# Fitting a minibinder to a Bacillus mycoides head-tail connector protein

This site on the head-tail connector protein of Bacillus mycoides poses a problem of mixed chemistry. Its helices present leucines and isoleucines among amides and charged side chains, so a binder has to meet both oily and polar groups on one surface.

Target sequence: MKDMLLQDVKSRLRITWDDEDAQLIKTIERGKAYLQNLCGTSFSFEQEDQVKQLLIERCRYEYNNALEDFEKNFRGELQRFIIDAALKERSKNETIQRNIS

Starting minibinder, 73 residues: DNMTLEELKKKLDELEPIIKEVAPDNILIQALRFALYRLIDAIENGKPVSMDIAEGQYDVLKKEVEEEKKKKQ

Here is the predicted structure of the unmutated complex.
Amino acid sequence: MKDMLLQDVKSRLRITWDDEDAQLIKTIERGKAYLQNLCGTSFSFEQEDQVKQLLIERCRYEYNNALEDFEKNFRGELQRFIIDAALKERSKNETIQRNIS
Amino acid sequence: DNMTLEELKKKLDELEPIIKEVAPDNILIQALRFALYRLIDAIENGKPVSMDIAEGQYDVLKKEVEEEKKKKQ
Repeated sequence: MKDMLLQDVKSRLRITWDDEDAQLIKTIERGKAYLQNLCGTSFSFEQEDQVKQLLIERCRYEYNNALEDFEKNFRGELQRFIIDAALKERSKNETIQRNIS
Repeated sequence: DNMTLEELKKKLDELEPIIKEVAPDNILIQALRFALYRLIDAIENGKPVSMDIAEGQYDVLKKEVEEEKKKKQ
């Protein structure tokens, strides 16, 4: 199975070697968990969208031992990401409510 | 980071009656409320969510509530 996400992360980091693949996979899984916990939902991370780009950038920050700076530098994008997910949930719930009342 | 989770929860409790008064049907404000409660729940359950993110969402929520309050005057 081709892992496009690992390849995308390696491309962003300009990594051409495979020796760190196991550690990069763990970094990716931690980033997925982080972003999913922010929104209380799961993502595939297969779409070329904001959540995938946030994952890739978080992986870059962690790889460069700069993870403590990620939230500061991406605060606006993270806030918008959280808000957009909450709006999607409210819109789904409001559609159900509208049909009842 | 200057705020504890307990302090954030108290600030949100103080904001709740204002939200009910000025923005009970405001979709954006209610989504911001929902997002903040989810972040608080994640922090309480030991998930990797920082207080800095939760505080930032509270600041956005408070700003939106104050703006809505001005529109109602």

Every effect described here rests on a model's score for a predicted interface, so structures and outcomes alike are computed, not measured. Each mutant is made from and compared with the template, the best design so far. Residues are the binder's unless assigned to the target.

## 1. Ala35Leu

Ala35Leu has a large negative predicted effect. Ala35, in helix 2, only grazes target Ile82 and Ala86, and with leucine the model cannot place the binder reliably. The larger side chain probably lacks room.

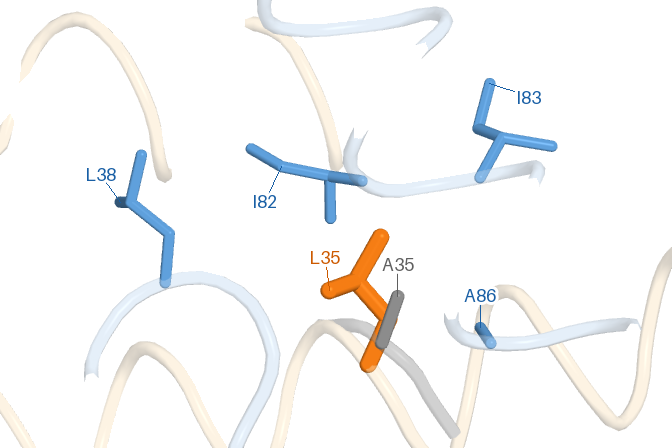
Ala35Leu, with the old side chain in gray, the new one in orange, and target Leu38, Ile82, Ile83 and Ala86 in blue. Only one of the repeated predictions is pictured each time, with dashes for its possible hydrogen bonds; only those that persist from model to model count as bonds in the text.

## 2. Gln57Ile

Gln57Ile is superior by the score and becomes the template. In helix 3, glutamine hydrogen-bonds to the backbone of target Gln79 and rests against that residue and target Ile82. Isoleucine gives up the bond, keeps both neighbors and adds target Ile83. Covering this hydrophobic patch appears to be worth more than the polar contact.

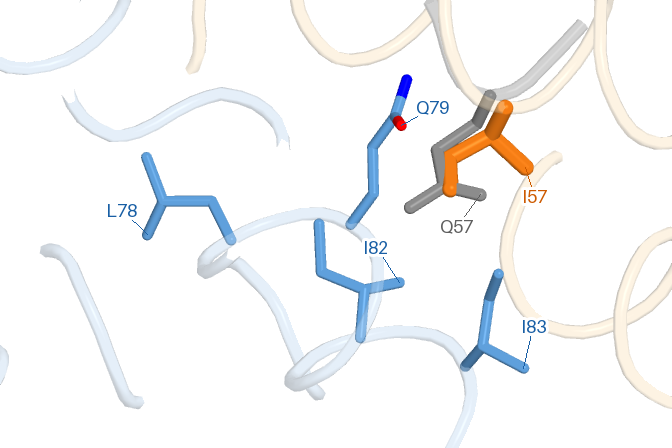
Gln57Ile beside target Leu78, Gln79, Ile82 and Ile83.

## 3. Val60Ile

The predicted effect of Val60Ile is neutral, so the template stays. Valine in helix 3 brushes target Ile83, while isoleucine leans on target Gln79. The extra carbon finds a contact but brings no evident benefit by itself.

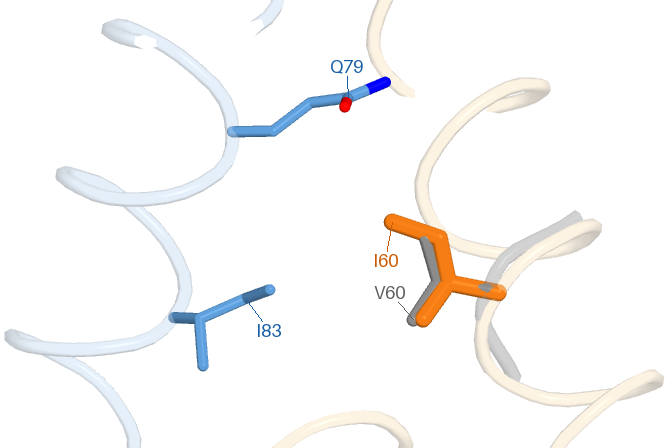
Val60Ile near target Gln79 and Ile83.

## 4. Leu39Val

By the score, Leu39Val is far inferior. Leu39 in helix 2 sits against target Leu38, which the shorter valine hardly reaches. Other contacts rearrange, with Ala31 losing target Leu87 and Lys47 losing target Asn37. Leucine's length seems necessary to close this hydrophobic contact.

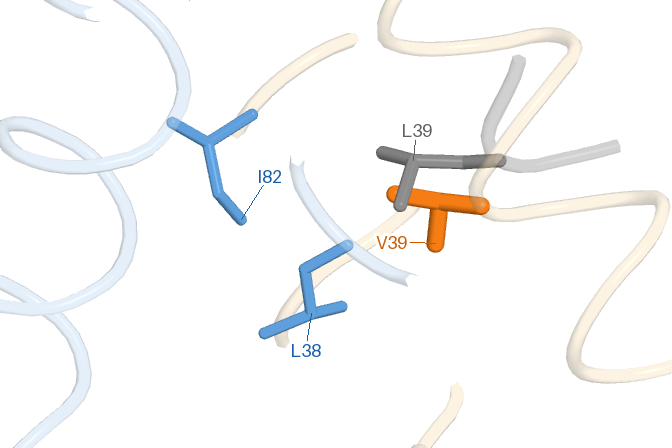
Leu39Val with target Leu38 and Ile82.

## 5. Lys47Tyr

For Lys47Tyr, the predicted effect is negative. Both side chains reach from the binder's loop to target Asn37, so the contacts leave the decline unexplained.

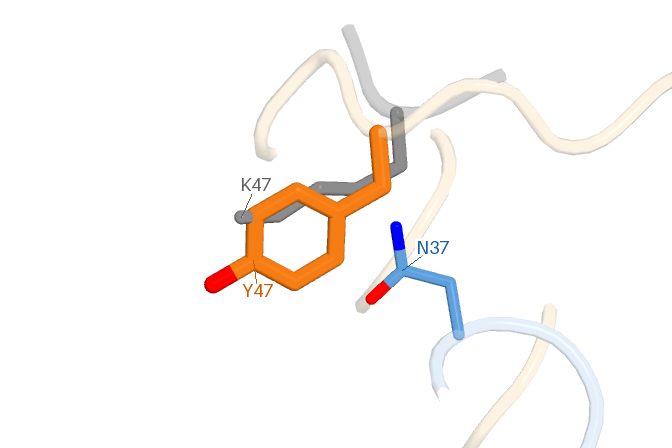
Lys47Tyr next to target Asn37.

## 6. Ile27Phe + Ala31Lys

The double mutant Ile27Phe + Ala31Lys is far inferior by the score. In helix 2, Phe27 makes fuller contact with target Leu87 than isoleucine does. Lys31 keeps alanine's contact with target Ala86 but loses target Leu87, and the binder shifts. Lysine may be too long for this close approach, though neither swap is tested alone.

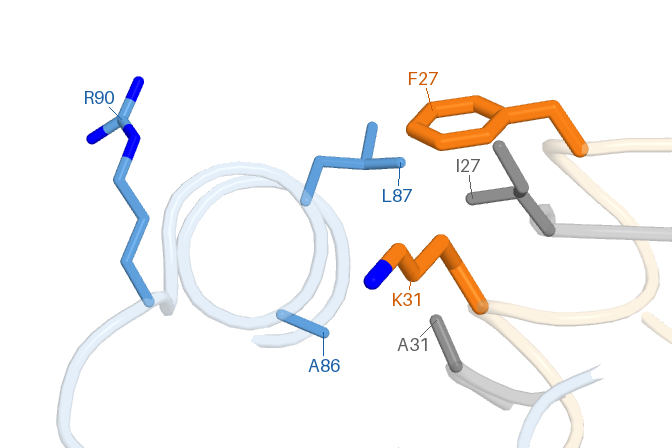
Ile27Phe + Ala31Lys with target Ala86, Leu87 and Arg90.

## 7. Ala31Glu

Ala31Glu has a negative predicted effect. Glutamate keeps target Ala86 but trades target Leu87 for target Glu89, bringing like charges together. The binder moves, and its contacts from Leu32, Leu39 and Lys47 disappear. Repulsion may contribute, but both charges tried at position 31 accompany a shift, suggesting a preference for a small, uncharged residue.

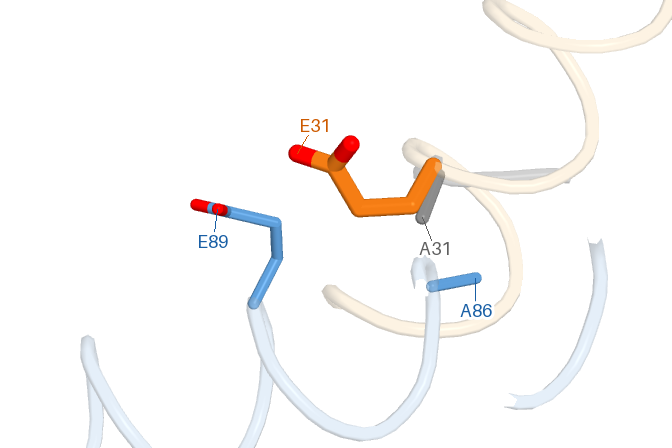
Ala31Glu near target Ala86 and Glu89, with the old binder laid onto the new pose.

## 8. Val49Ile + Val60Ile

Together, Val49Ile + Val60Ile have a positive predicted effect, and both enter the template. Ile49 in the loop retains valine's contacts with target Asn37 and Leu38, while Ile60 now lies against target Gln79 and Ile83. Slightly larger hydrophobic groups plausibly fill the interface better. Since Val60Ile alone is neutral, the gain may come from Val49Ile or from the pairing.

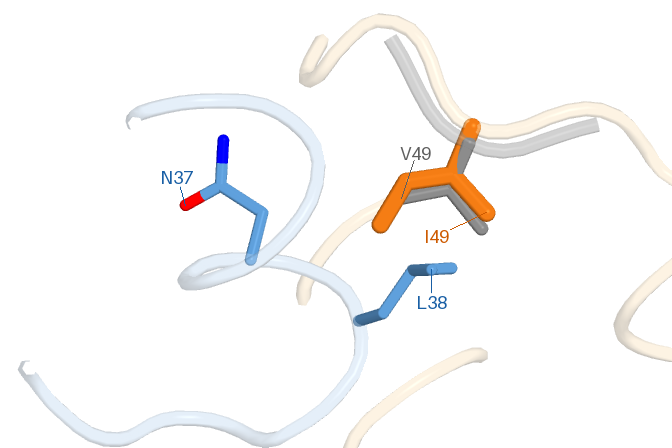
Val49Ile beside target Asn37 and Leu38.

## 9. Ser50Gly

Ser50Gly is superior by the score and is carried forward. Serine hydrogen-bonds to target Glu71, and glycine bonds to the same residue through its backbone. Glycine's flexibility may help the loop turn a backbone amide toward the acid.

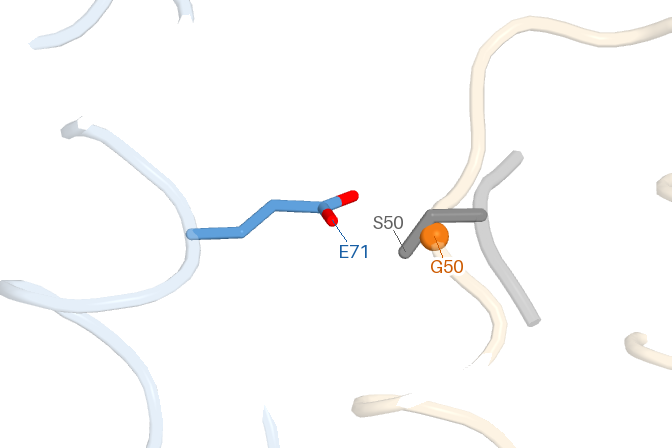
Ser50Gly with target Glu71.

## 10. Gly56Ala + Ile57Met

The predicted effect of Gly56Ala + Ile57Met is strongly negative. In helix 3, Ala56 presses on target Gln79, which glycine only skims, while Met57 keeps isoleucine's contacts with target Gln79, Ile82 and Ile83. Crowding by the added methyl or methionine's greater flexibility could be responsible, and this mutant cannot separate them.

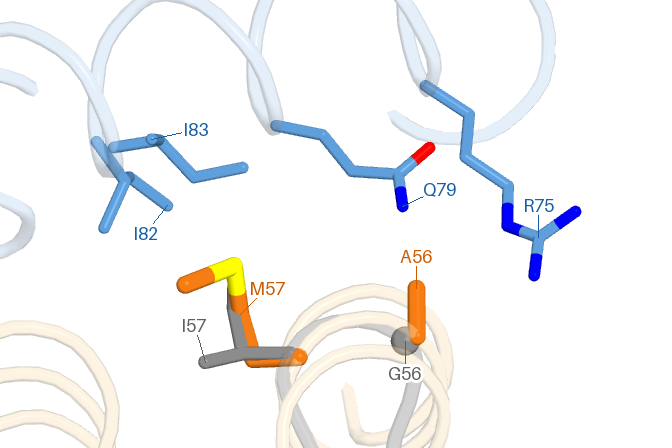
Gly56Ala + Ile57Met among target Arg75, Gln79, Ile82 and Ile83.

## 11. Phe34Lys

Phe34Lys is about level with the template by the score and is not kept. The ring in helix 2 rests on target Arg90, whereas lysine just reaches target Asn93. Arg38 meanwhile gains contact with target Gly40. An aromatic side chain seems dispensable here.

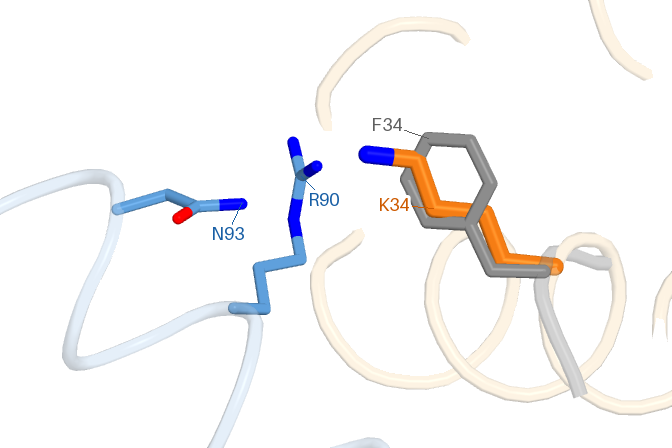
Phe34Lys near target Arg90 and Asn93.

## 12. Ile49Met

Ile49Met proves far inferior by the score. Ile49 now touches target Tyr34, Asn37 and Leu38, and so does methionine. The contacts offer no explanation, though a flexible, unbranched chain may brace the loop less well.

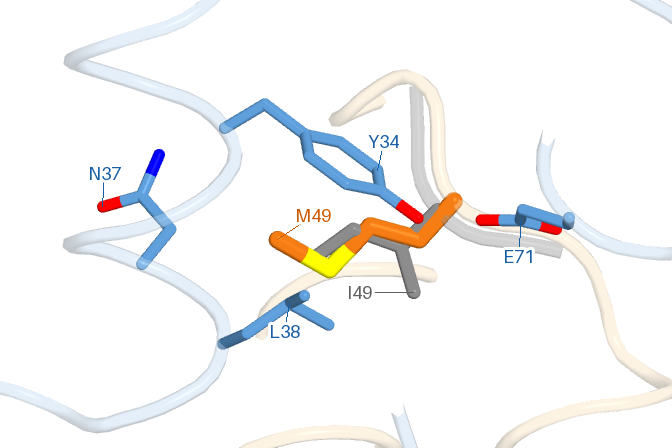
Ile49Met with target Tyr34, Asn37, Leu38 and Glu71.

## 13. Ala35Arg

With Ala35Arg, the predicted effect is negative. Where alanine makes only faint contact, arginine touches target Cys39 and Ile82, hydrogen-bonds to that cysteine's backbone and forms a salt bridge with target Glu89. However, Arg38 loses its own bond to target Cys39, Leu39 loses target Ile82, and Ile57 loses target Ile83. As with leucine at this position, bulk seems to disturb the surrounding fit.

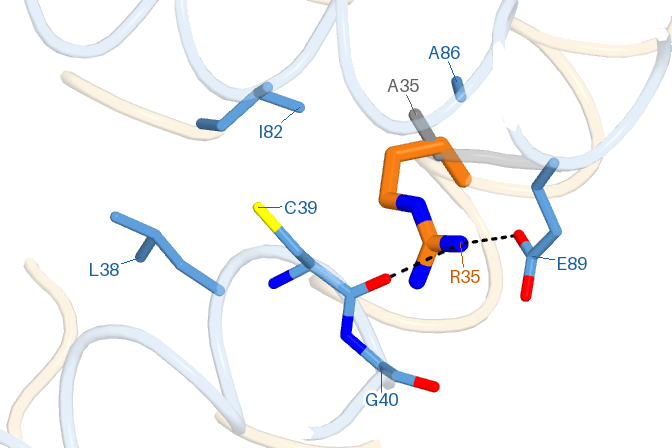
Ala35Arg among target Cys39, Ile82, Ala86 and Glu89.

## 14. Gln30Glu

Gln30Glu leaves the score essentially unchanged, and glutamine stays. Either residue in helix 2 lies against target Arg90. Glutamate offers a complementary charge, but no salt bridge appears in the model.

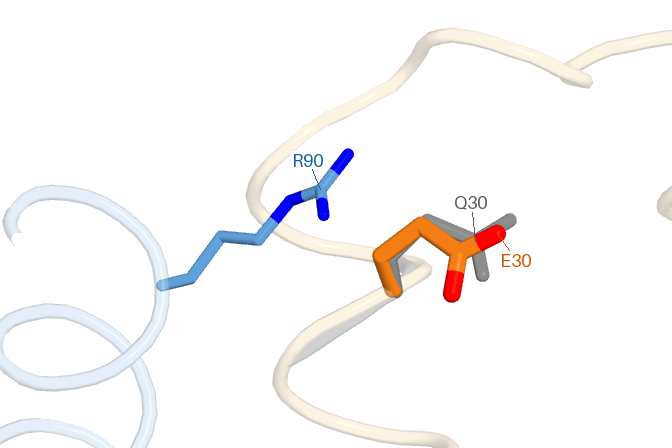
Gln30Glu beside target Arg90.

## 15. Gly50Lys + Gly56Ser

Gly50Lys + Gly56Ser has a large negative predicted effect. Lys50 touches target Glu71 but lacks glycine's backbone bond to it, while Ser56 gains a hydrogen bond to target Gln79. Ile53 also loses contact with target Glu71. One or both glycine positions may tolerate side chains poorly, even those with attractive chemistry.

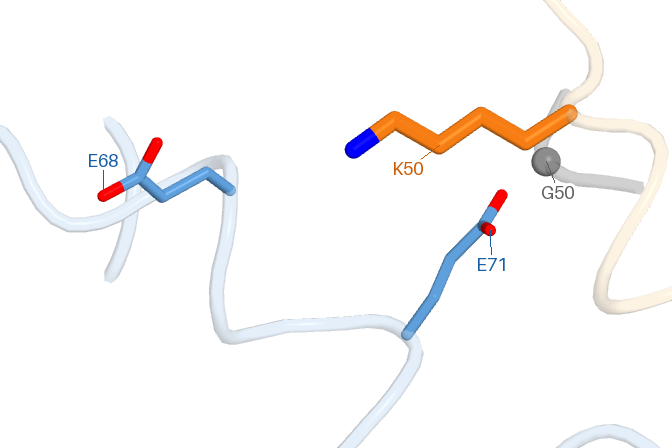
Gly50Lys near target Glu68 and Glu71.

## 16. Ile49Leu

By the score, Ile49Leu is far inferior. Leucine keeps target Tyr34 and Leu38 but loses target Asn37. As the two residues are isomers, shape is the likely cause. Valine and isoleucine both branch next to the backbone, a feature that leucine and methionine lack.

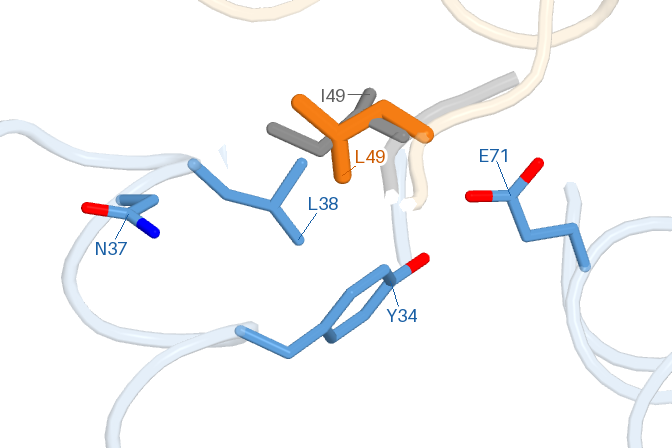
Ile49Leu with target Tyr34, Asn37, Leu38 and Glu71.

## 17. Ile53Gln

The predicted effect of Ile53Gln is strongly negative. Isoleucine in helix 3 sits against target Glu71 and Leu78, while glutamine meets target Leu38 instead. Gly50 also loses its bond to target Glu71, and contacts along helix 2 rearrange. A polar amide probably suits this leucine-lined spot poorly.

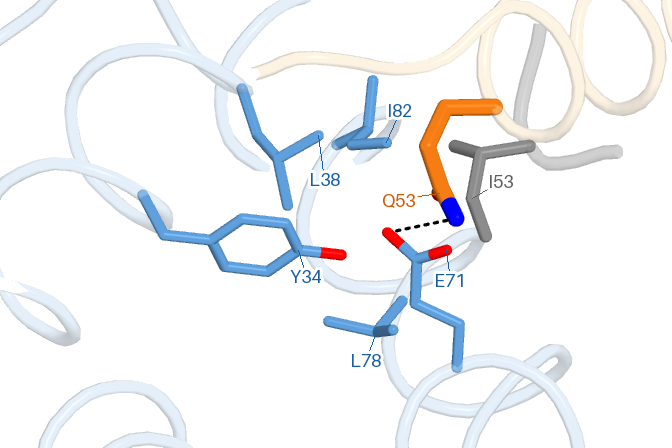
Ile53Gln among target Tyr34, Leu38, Glu71, Leu78 and Ile82.

## What this target wants from a binder

The best design carries Val49Ile + Ser50Gly + Gln57Ile + Val60Ile. It is far superior to the start by the score, and its interface is predicted with confidence.

Final sequence: DNMTLEELKKKLDELEPIIKEVAPDNILIQALRFALYRLIDAIENGKPIGMDIAEGIYDILKKEVEEEKKKKQ

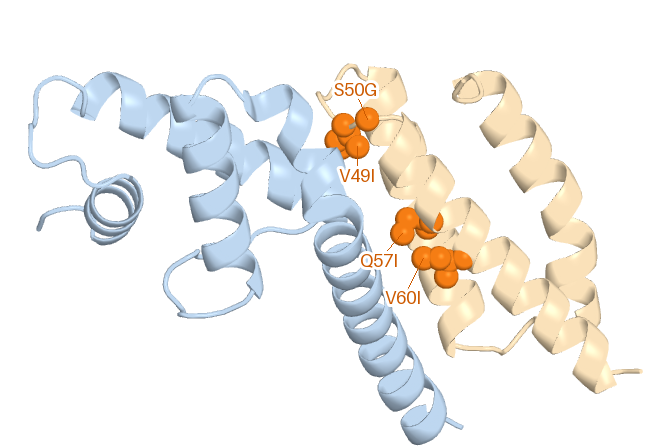
The final complex, with the target in pale blue, the binder in pale orange and the side chains that differ from the start as orange spheres.

The predictions favor a closely fitted hydrophobic center: Leu39 against target Leu38 and Ile82, Ile53 against target Leu78, and Ile57 against target Ile82 and Ile83. In the loop, they favor isoleucine at 49, introduced along with Ile60, and glycine at 50, whose backbone bonds to target Glu71. Leu28 and Leu32 add packing and Arg38 and Asp52 add hydrogen bonds, though no swap tests them.

The predictions also favor keeping alanine at 31 and 35, and possibly glycine at 56, which is only changed in pairs. Positions 30 and 34 tolerate the charged swaps tried. The changes to avoid are bulk at the small positions, a shorter chain at 39, tyrosine at 47, leucine or methionine at 49, and an amide at 53 or 57. In these models, a new hydrogen bond or salt bridge does not appear to repay disturbed packing.